Reshaping a nanobody against adenosylcobinamide kinase

The starting design is a 123-residue nanobody that sets all three CDR loops against a largely loop-formed surface of adenosylcobinamide kinase from Eubacteriales.

Target: MIMIIGGAYQGKLAFAKKIYPDVTWADGAVCTEEELYSCEGIYHFHQYIERKIKEGEPIDDLAEELIRKNPELILITDEIGYGIVPVDRMEREYREQTGRVCTRLAAYSEKVYRVMCGIGQVIKEV

Starting binder: QVQLQESGGGLVQAGGSLRVSCAASGRTLSTRASAWFRQAPGKEREFLAAMRRSGRTLYGDSVRGRFTISRDYAKNSVDLQLDGLRPEDTAVYYCAARLYGDDIDAEESWRYWGQGTQVTVSS

Binder arginines face the target's acidic Glu40, Glu72 and Glu110, while binder Arg53 lies against a hydrophobic patch of target Ile2, Tyr20 and Ile74. Numbering is sequential along each chain, not an antibody scheme. All structures and outcomes here are computed predictions, not laboratory measurements. Each design is compared with the baseline, the best design so far.

Design 1 makes the replacements R52F and Y100E. In CDR2, Arg52 forms salt bridges with target Glu72 and Glu110; in CDR3, Tyr100 grazes target Lys69 and Pro71. Is this variant worth pursuing?

Result: No, it is predicted to bind far worse. No reliable pose emerges, plausibly because phenylalanine cannot pair with the glutamates, though Y100E may contribute.

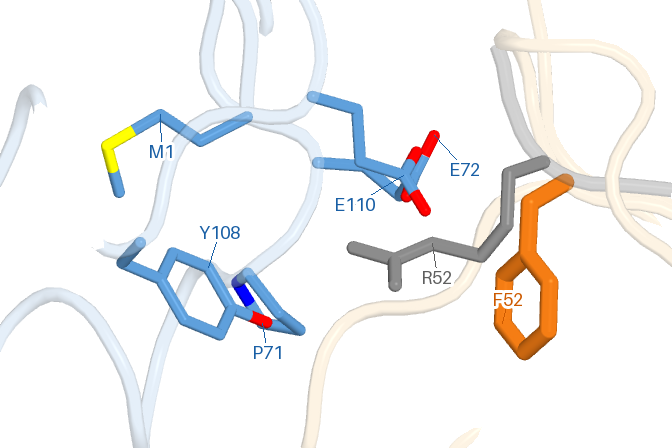
R52F, with the old side chain gray, the new one orange, and target residues including Glu72 and Glu110 blue. Throughout, dashed lines are the polar contacts of just the one model drawn; some don't hold up in repeat predictions, and the text doesn't count them.

Design 2 tries R32F and D102G. In CDR1, Arg32 pairs with target Glu40 and hydrogen-bonds to target Asp22's backbone; in CDR3, Asp102 shares a backbone hydrogen bond with target Arg68. Does it bind more tightly than the baseline?

Result: No; predicted binding is far weaker. Its placement is uncertain, perhaps because Arg32's polar links are missing.

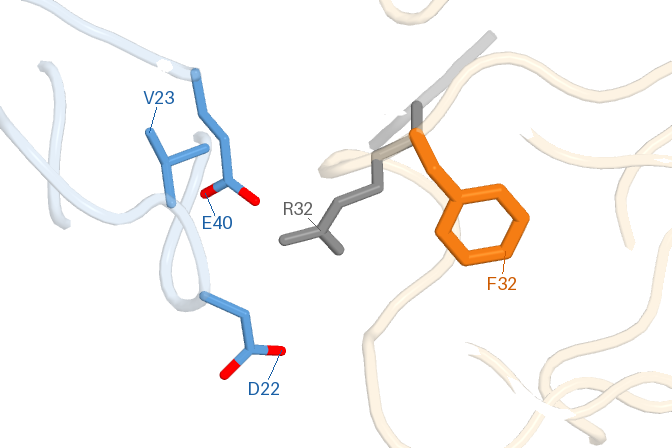
R32F beside target Asp22 and Glu40.

Design 3 combines T31S, L99W, Y100T and D102E. Thr31 in CDR1 brushes target Ile19 through Pro21. In CDR3, Leu99 rests on target Pro71 and Glu72, Tyr100 makes only glancing contact, and Asp102 meets target Arg68. Is this an upgrade or a downgrade?

Result: A predicted upgrade, and all four replacements carry forward. Ser31 lies against target Tyr20 and hydrogen-bonds to Pro21's backbone, Trp99 keeps leucine's partners, Thr100 grazes target Lys69, and Glu102 forms a salt bridge with target Arg68. Serine's smaller size, tryptophan's broad ring and glutamate's reach could each help.

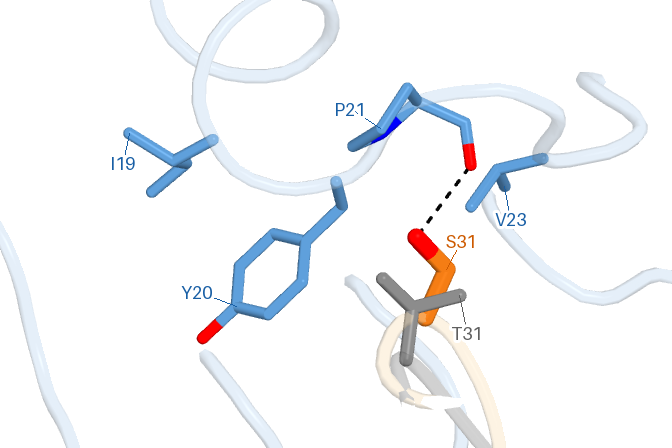
T31S beside target Tyr20 and Pro21.

Design 4 introduces R27Y and R53L. Arg27 in CDR1 hydrogen-bonds to target Asp22's backbone; Arg53 in CDR2 covers the hydrophobic patch and pairs with target Glu40. Is this bad news for binding?

Result: Yes, predicted binding suffers greatly. Leu53 keeps the patch without the salt bridge, Tyr27 only skims target Glu40, and binder Thr28 and Ser31 lose contacts. A loosened CDR1 may be responsible.

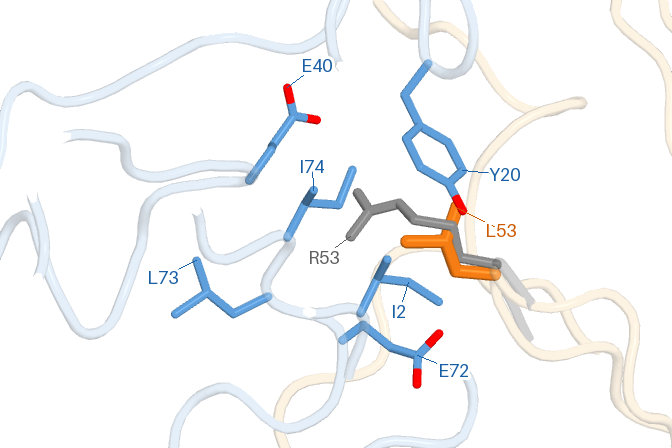
R53L beside target Ile2, Tyr20 and Ile74.

Design 5 carries T28I, R32M, R52T and R53I. Thr28 in CDR1 hydrogen-bonds to target Asp22, and the arginines together engage target Glu40, Glu72 and Glu110. Is it worth pursuing?

Result: No, modelled binding is far worse. No dependable pose is found, probably because so much positive charge disappears opposite an acidic surface.

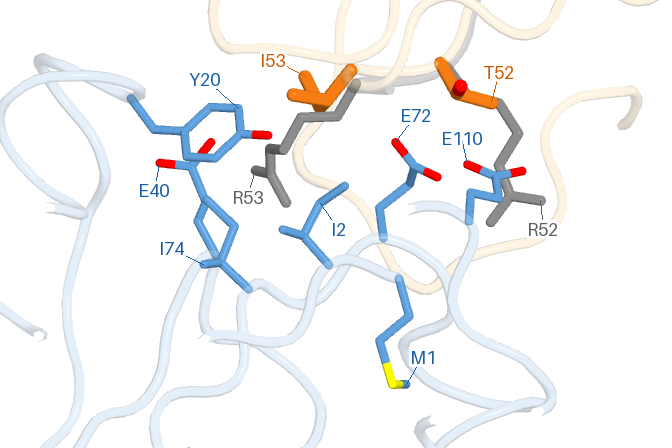
R53I and R52T laid onto the baseline pose, near target Ile74, Glu72 and Glu110.

Design 6 makes R32Y, W99L, T100Y and E102L. On the target, Arg32 holds Asp22 and Glu40, while the outgoing CDR3 residues touch Arg68, Lys69, Pro71 and Glu72. Does it bind more tightly?

Result: No; computed binding is far weaker. The pose is unresolved. Positions 99 and 100 merely revert, so the lost salt bridges at 32 and 102 are plausible causes.

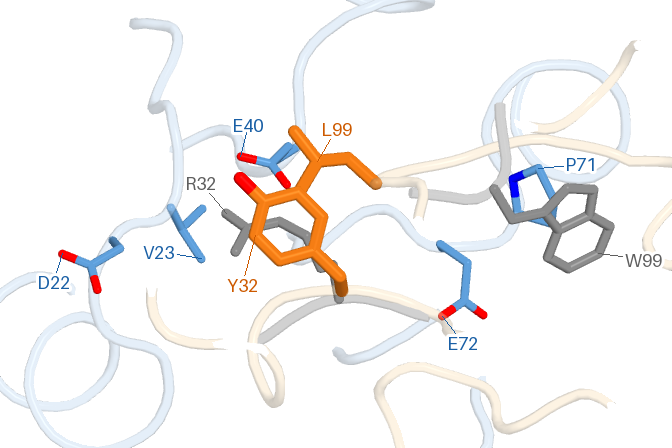
W99L and R32Y laid onto the baseline pose, near target Asp22, Glu40 and Pro71.

Design 7 tries G26E and R52Y. Gly26 in CDR1 has no lasting contact; Arg52 bridges target Glu72 and Glu110 and hydrogen-bonds to target Tyr108. Is this an upgrade or a downgrade?

Result: A predicted downgrade. Glu26 just reaches target Asp22, and Tyr52 finds no steady partner. Removing positive charge while adding negative charge likely suits this acidic site poorly.

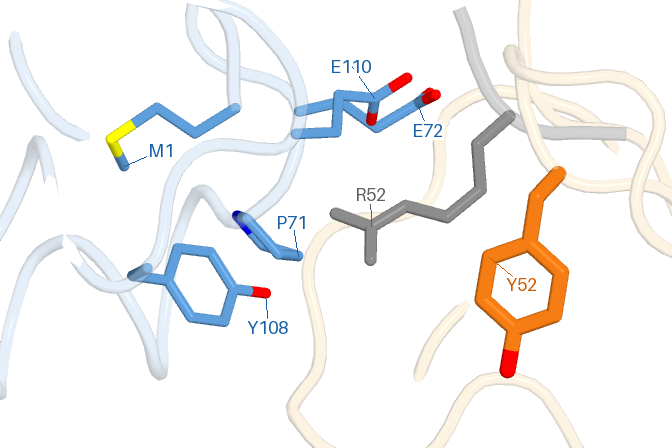
R52Y beside target Glu72, Tyr108 and Glu110.

Design 8 pairs T28I with R53L. Thr28 touches target Pro21 and Asp22; Arg53 spans the hydrophobic patch and target Glu40 and Glu72. Is this bad news for binding?

Result: No, predicted binding rises, and both replacements join the baseline. Ile28 leans on target Asp22, while Leu53 covers the patch and keeps its backbone hydrogen bond to target Glu72. Leucine plausibly suits these nonpolar neighbours. Design 4 shares R53L, which casts suspicion on R27Y there, although T28I may be compensating here.

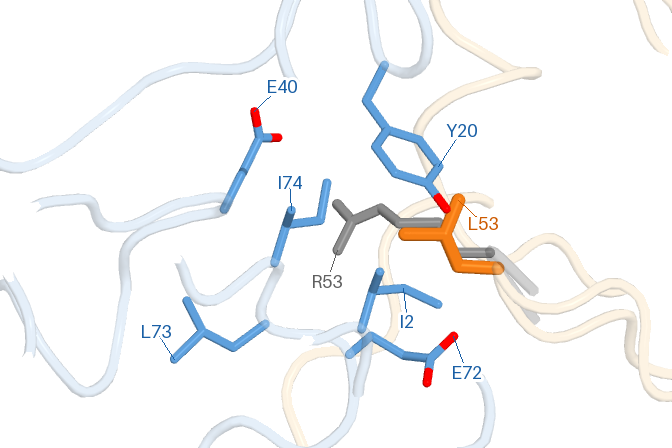
R53L with target Ile2, Tyr20, Glu72 and Ile74.

Design 9 introduces R27I and S109N. Arg27 now contacts target Pro21 and Asp22; Ser109 in CDR3 has no steady target partner. Is it worth pursuing?

Result: Yes, it is predicted to bind better and becomes the baseline. Ile27 only brushes target Asp22, and Asn109 stays unengaged. Binder Arg98 regains a salt bridge to target Glu40 but loses a hydrogen bond to target Asn70. These contacts do not clearly explain the gain.

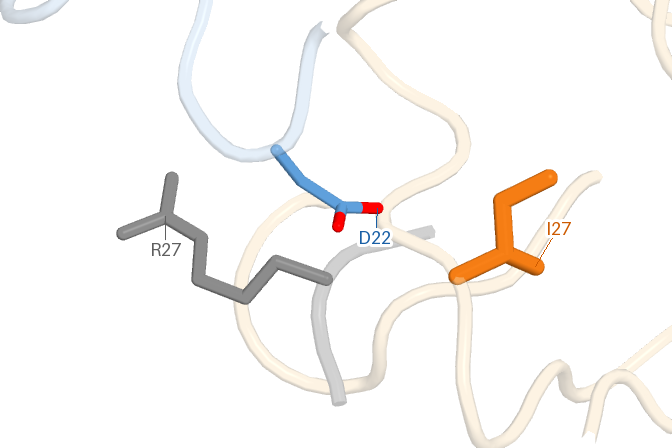
R27I near target Asp22, with the old binder laid onto the new pose.

Design 10 makes W99L and E102P. Trp99 covers target Pro71 and Glu72; Glu102 now shares a backbone hydrogen bond with target Arg68. Does it bind more tightly?

Result: No; predicted binding is far weaker, with no trustworthy pose. Proline lacks an amide hydrogen and may distort CDR3, while leucine offers less packing surface.

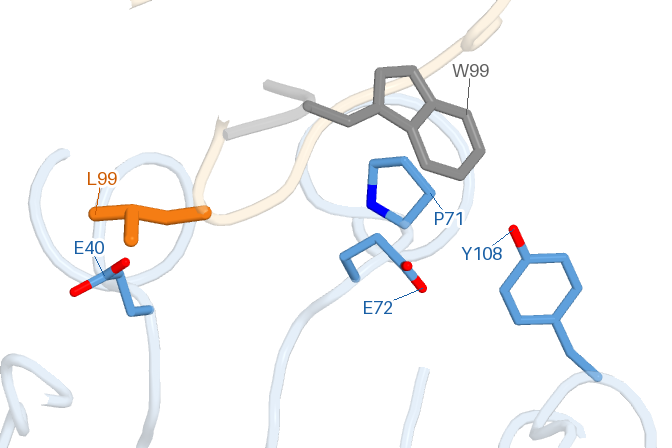
W99L laid onto the baseline pose, near target Pro71 and Glu72.

Design 11 combines R52F and R98K. Arg52 still bridges target Glu72 and Glu110; Arg98 in CDR3 engages target Glu40 and the backbones of Ser38 and Cys39. Is this an upgrade or a downgrade?

Result: A large predicted downgrade, without a settled pose. Losing Arg52 is again a likely cause, and lysine may not reproduce Arg98's spread of hydrogen bonds.

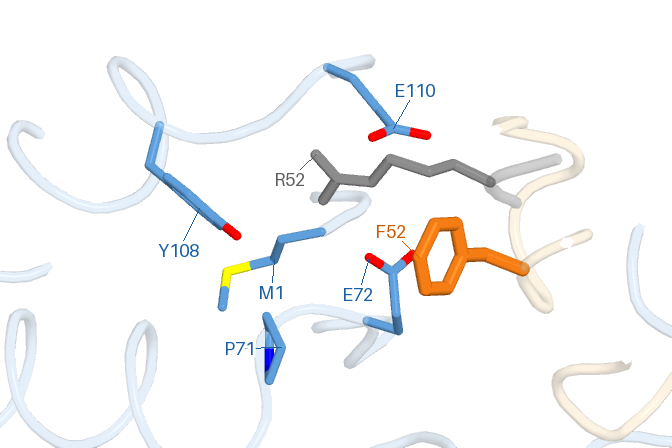
R52F beside target Glu72, Tyr108 and Glu110.

Design 12 tries L53K and R56N in CDR2. Leu53 occupies the hydrophobic patch, and Arg56 pairs with target Glu110. Is this bad news for binding?

Result: Yes, modelled binding suffers badly. The binder cannot be placed reliably, perhaps because lysine brings charge to the patch while asparagine gives up a salt bridge.

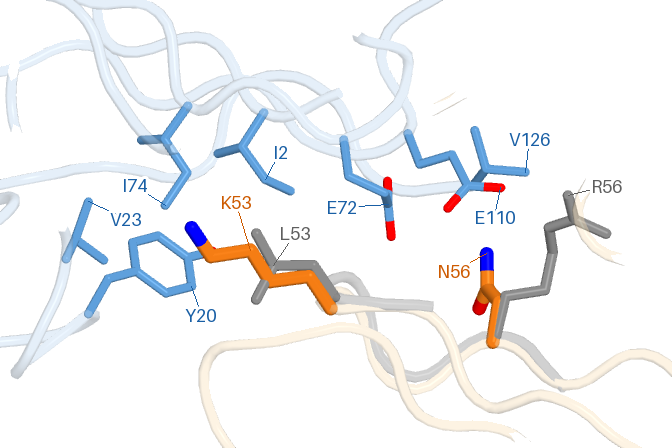
L53K and R56N laid onto the baseline pose, near target Ile2, Ile74 and Glu110.

Design 13 carries R32Y and W110Y. Arg32 now forms salt bridges with target Asp22 and Glu40; binder Trp110 in CDR3 makes no lasting target contact. Is it worth pursuing?

Result: No, it is expected to bind far worse. In a different pose, Tyr32 meets target Tyr20 and Ile19's backbone, while Tyr110 stays unengaged. This suggests that Arg32 helps orient the binder.

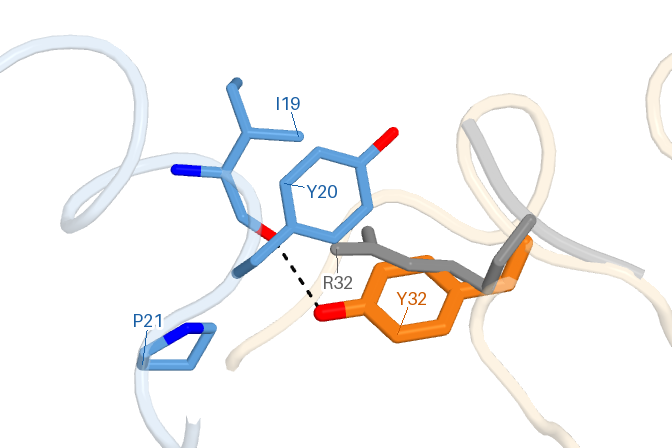
R32Y near target Ile19 and Tyr20, with the old binder laid onto the new pose.

Design 14 introduces S31V and L53F. Ser31 touches target Tyr20 and hydrogen-bonds to Pro21's backbone; Leu53 sits on the patch. Does it bind more tightly?

Result: No; computed binding is far weaker. The pose shifts, Val31 lacks the hydrogen bond, and Phe53 touches target Ile2 and Glu110, leaving Tyr20 and Ile74. Its rigid ring may fit poorly.

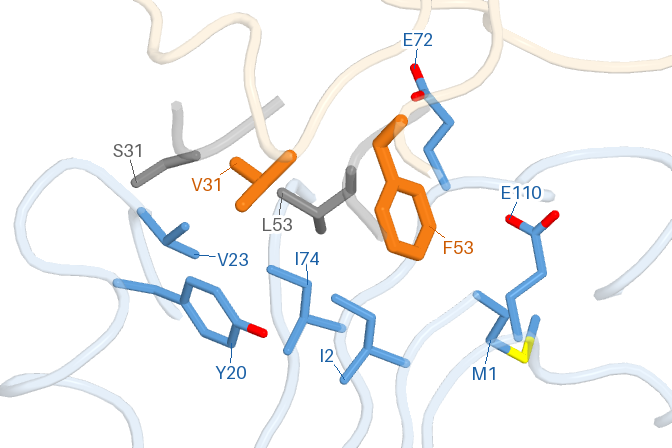
L53F and S31V beside target Ile2, Tyr20 and Glu110.

Design 15 makes I27F and L53F. Ile27 grazes target Asp22, and Leu53 contacts target Ile2, Tyr20 and Ile74. Is this an upgrade or a downgrade?

Result: A large predicted downgrade. No convincing pose appears, consistent with aromatic rings fitting poorly at one or both positions.

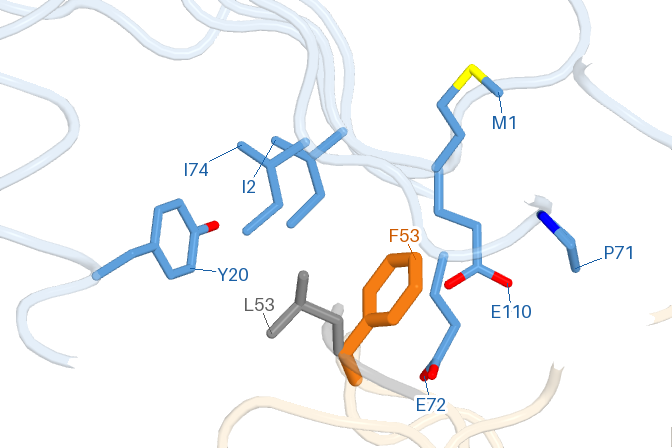
L53F beside target Ile2, Tyr20 and Ile74.

The best overall is design 9, carrying R27I, T28I, T31S, R53L, L99W, Y100T, D102E and S109N. It has a confidently modelled interface and is predicted to bind far better than the start.

Final binder: QVQLQESGGGLVQAGGSLRVSCAASGIILSSRASAWFRQAPGKEREFLAAMRLSGRTLYGDSVRGRFTISRDYAKNSVDLQLDGLRPEDTAVYYCAARWTGEDIDAEENWRYWGQGTQVTVSS

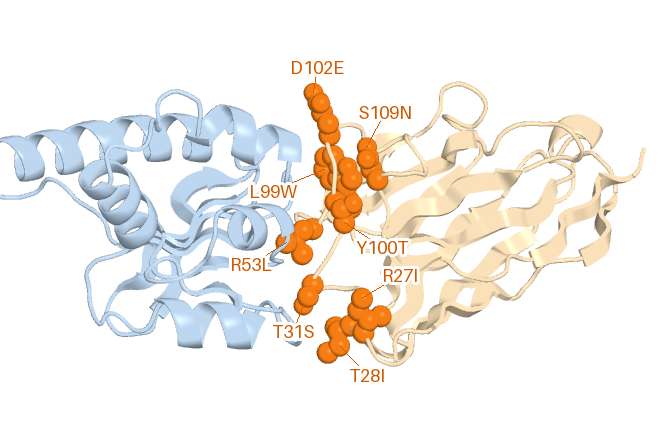
The final complex, with the target pale blue, the binder pale orange and changed side chains as orange spheres.

The predictions favor binder arginines facing the target's acids: Arg32 at Asp22 and Glu40, Arg52 at Glu72 and Glu110, Arg56 at Glu110, and Arg98 at Glu40. They also favor aliphatic Leu53 on the hydrophobic patch, Ile28 and small, polar Ser31 along target Tyr20 to Asp22, broad Trp99 over target Pro71, and a backbone at 102 able to hydrogen-bond to target Arg68. They disfavor removing those arginines, aromatics at binder positions 27 and 53, lysine at 53 and proline at 102. Because every design changes several residues, each preference remains an inference.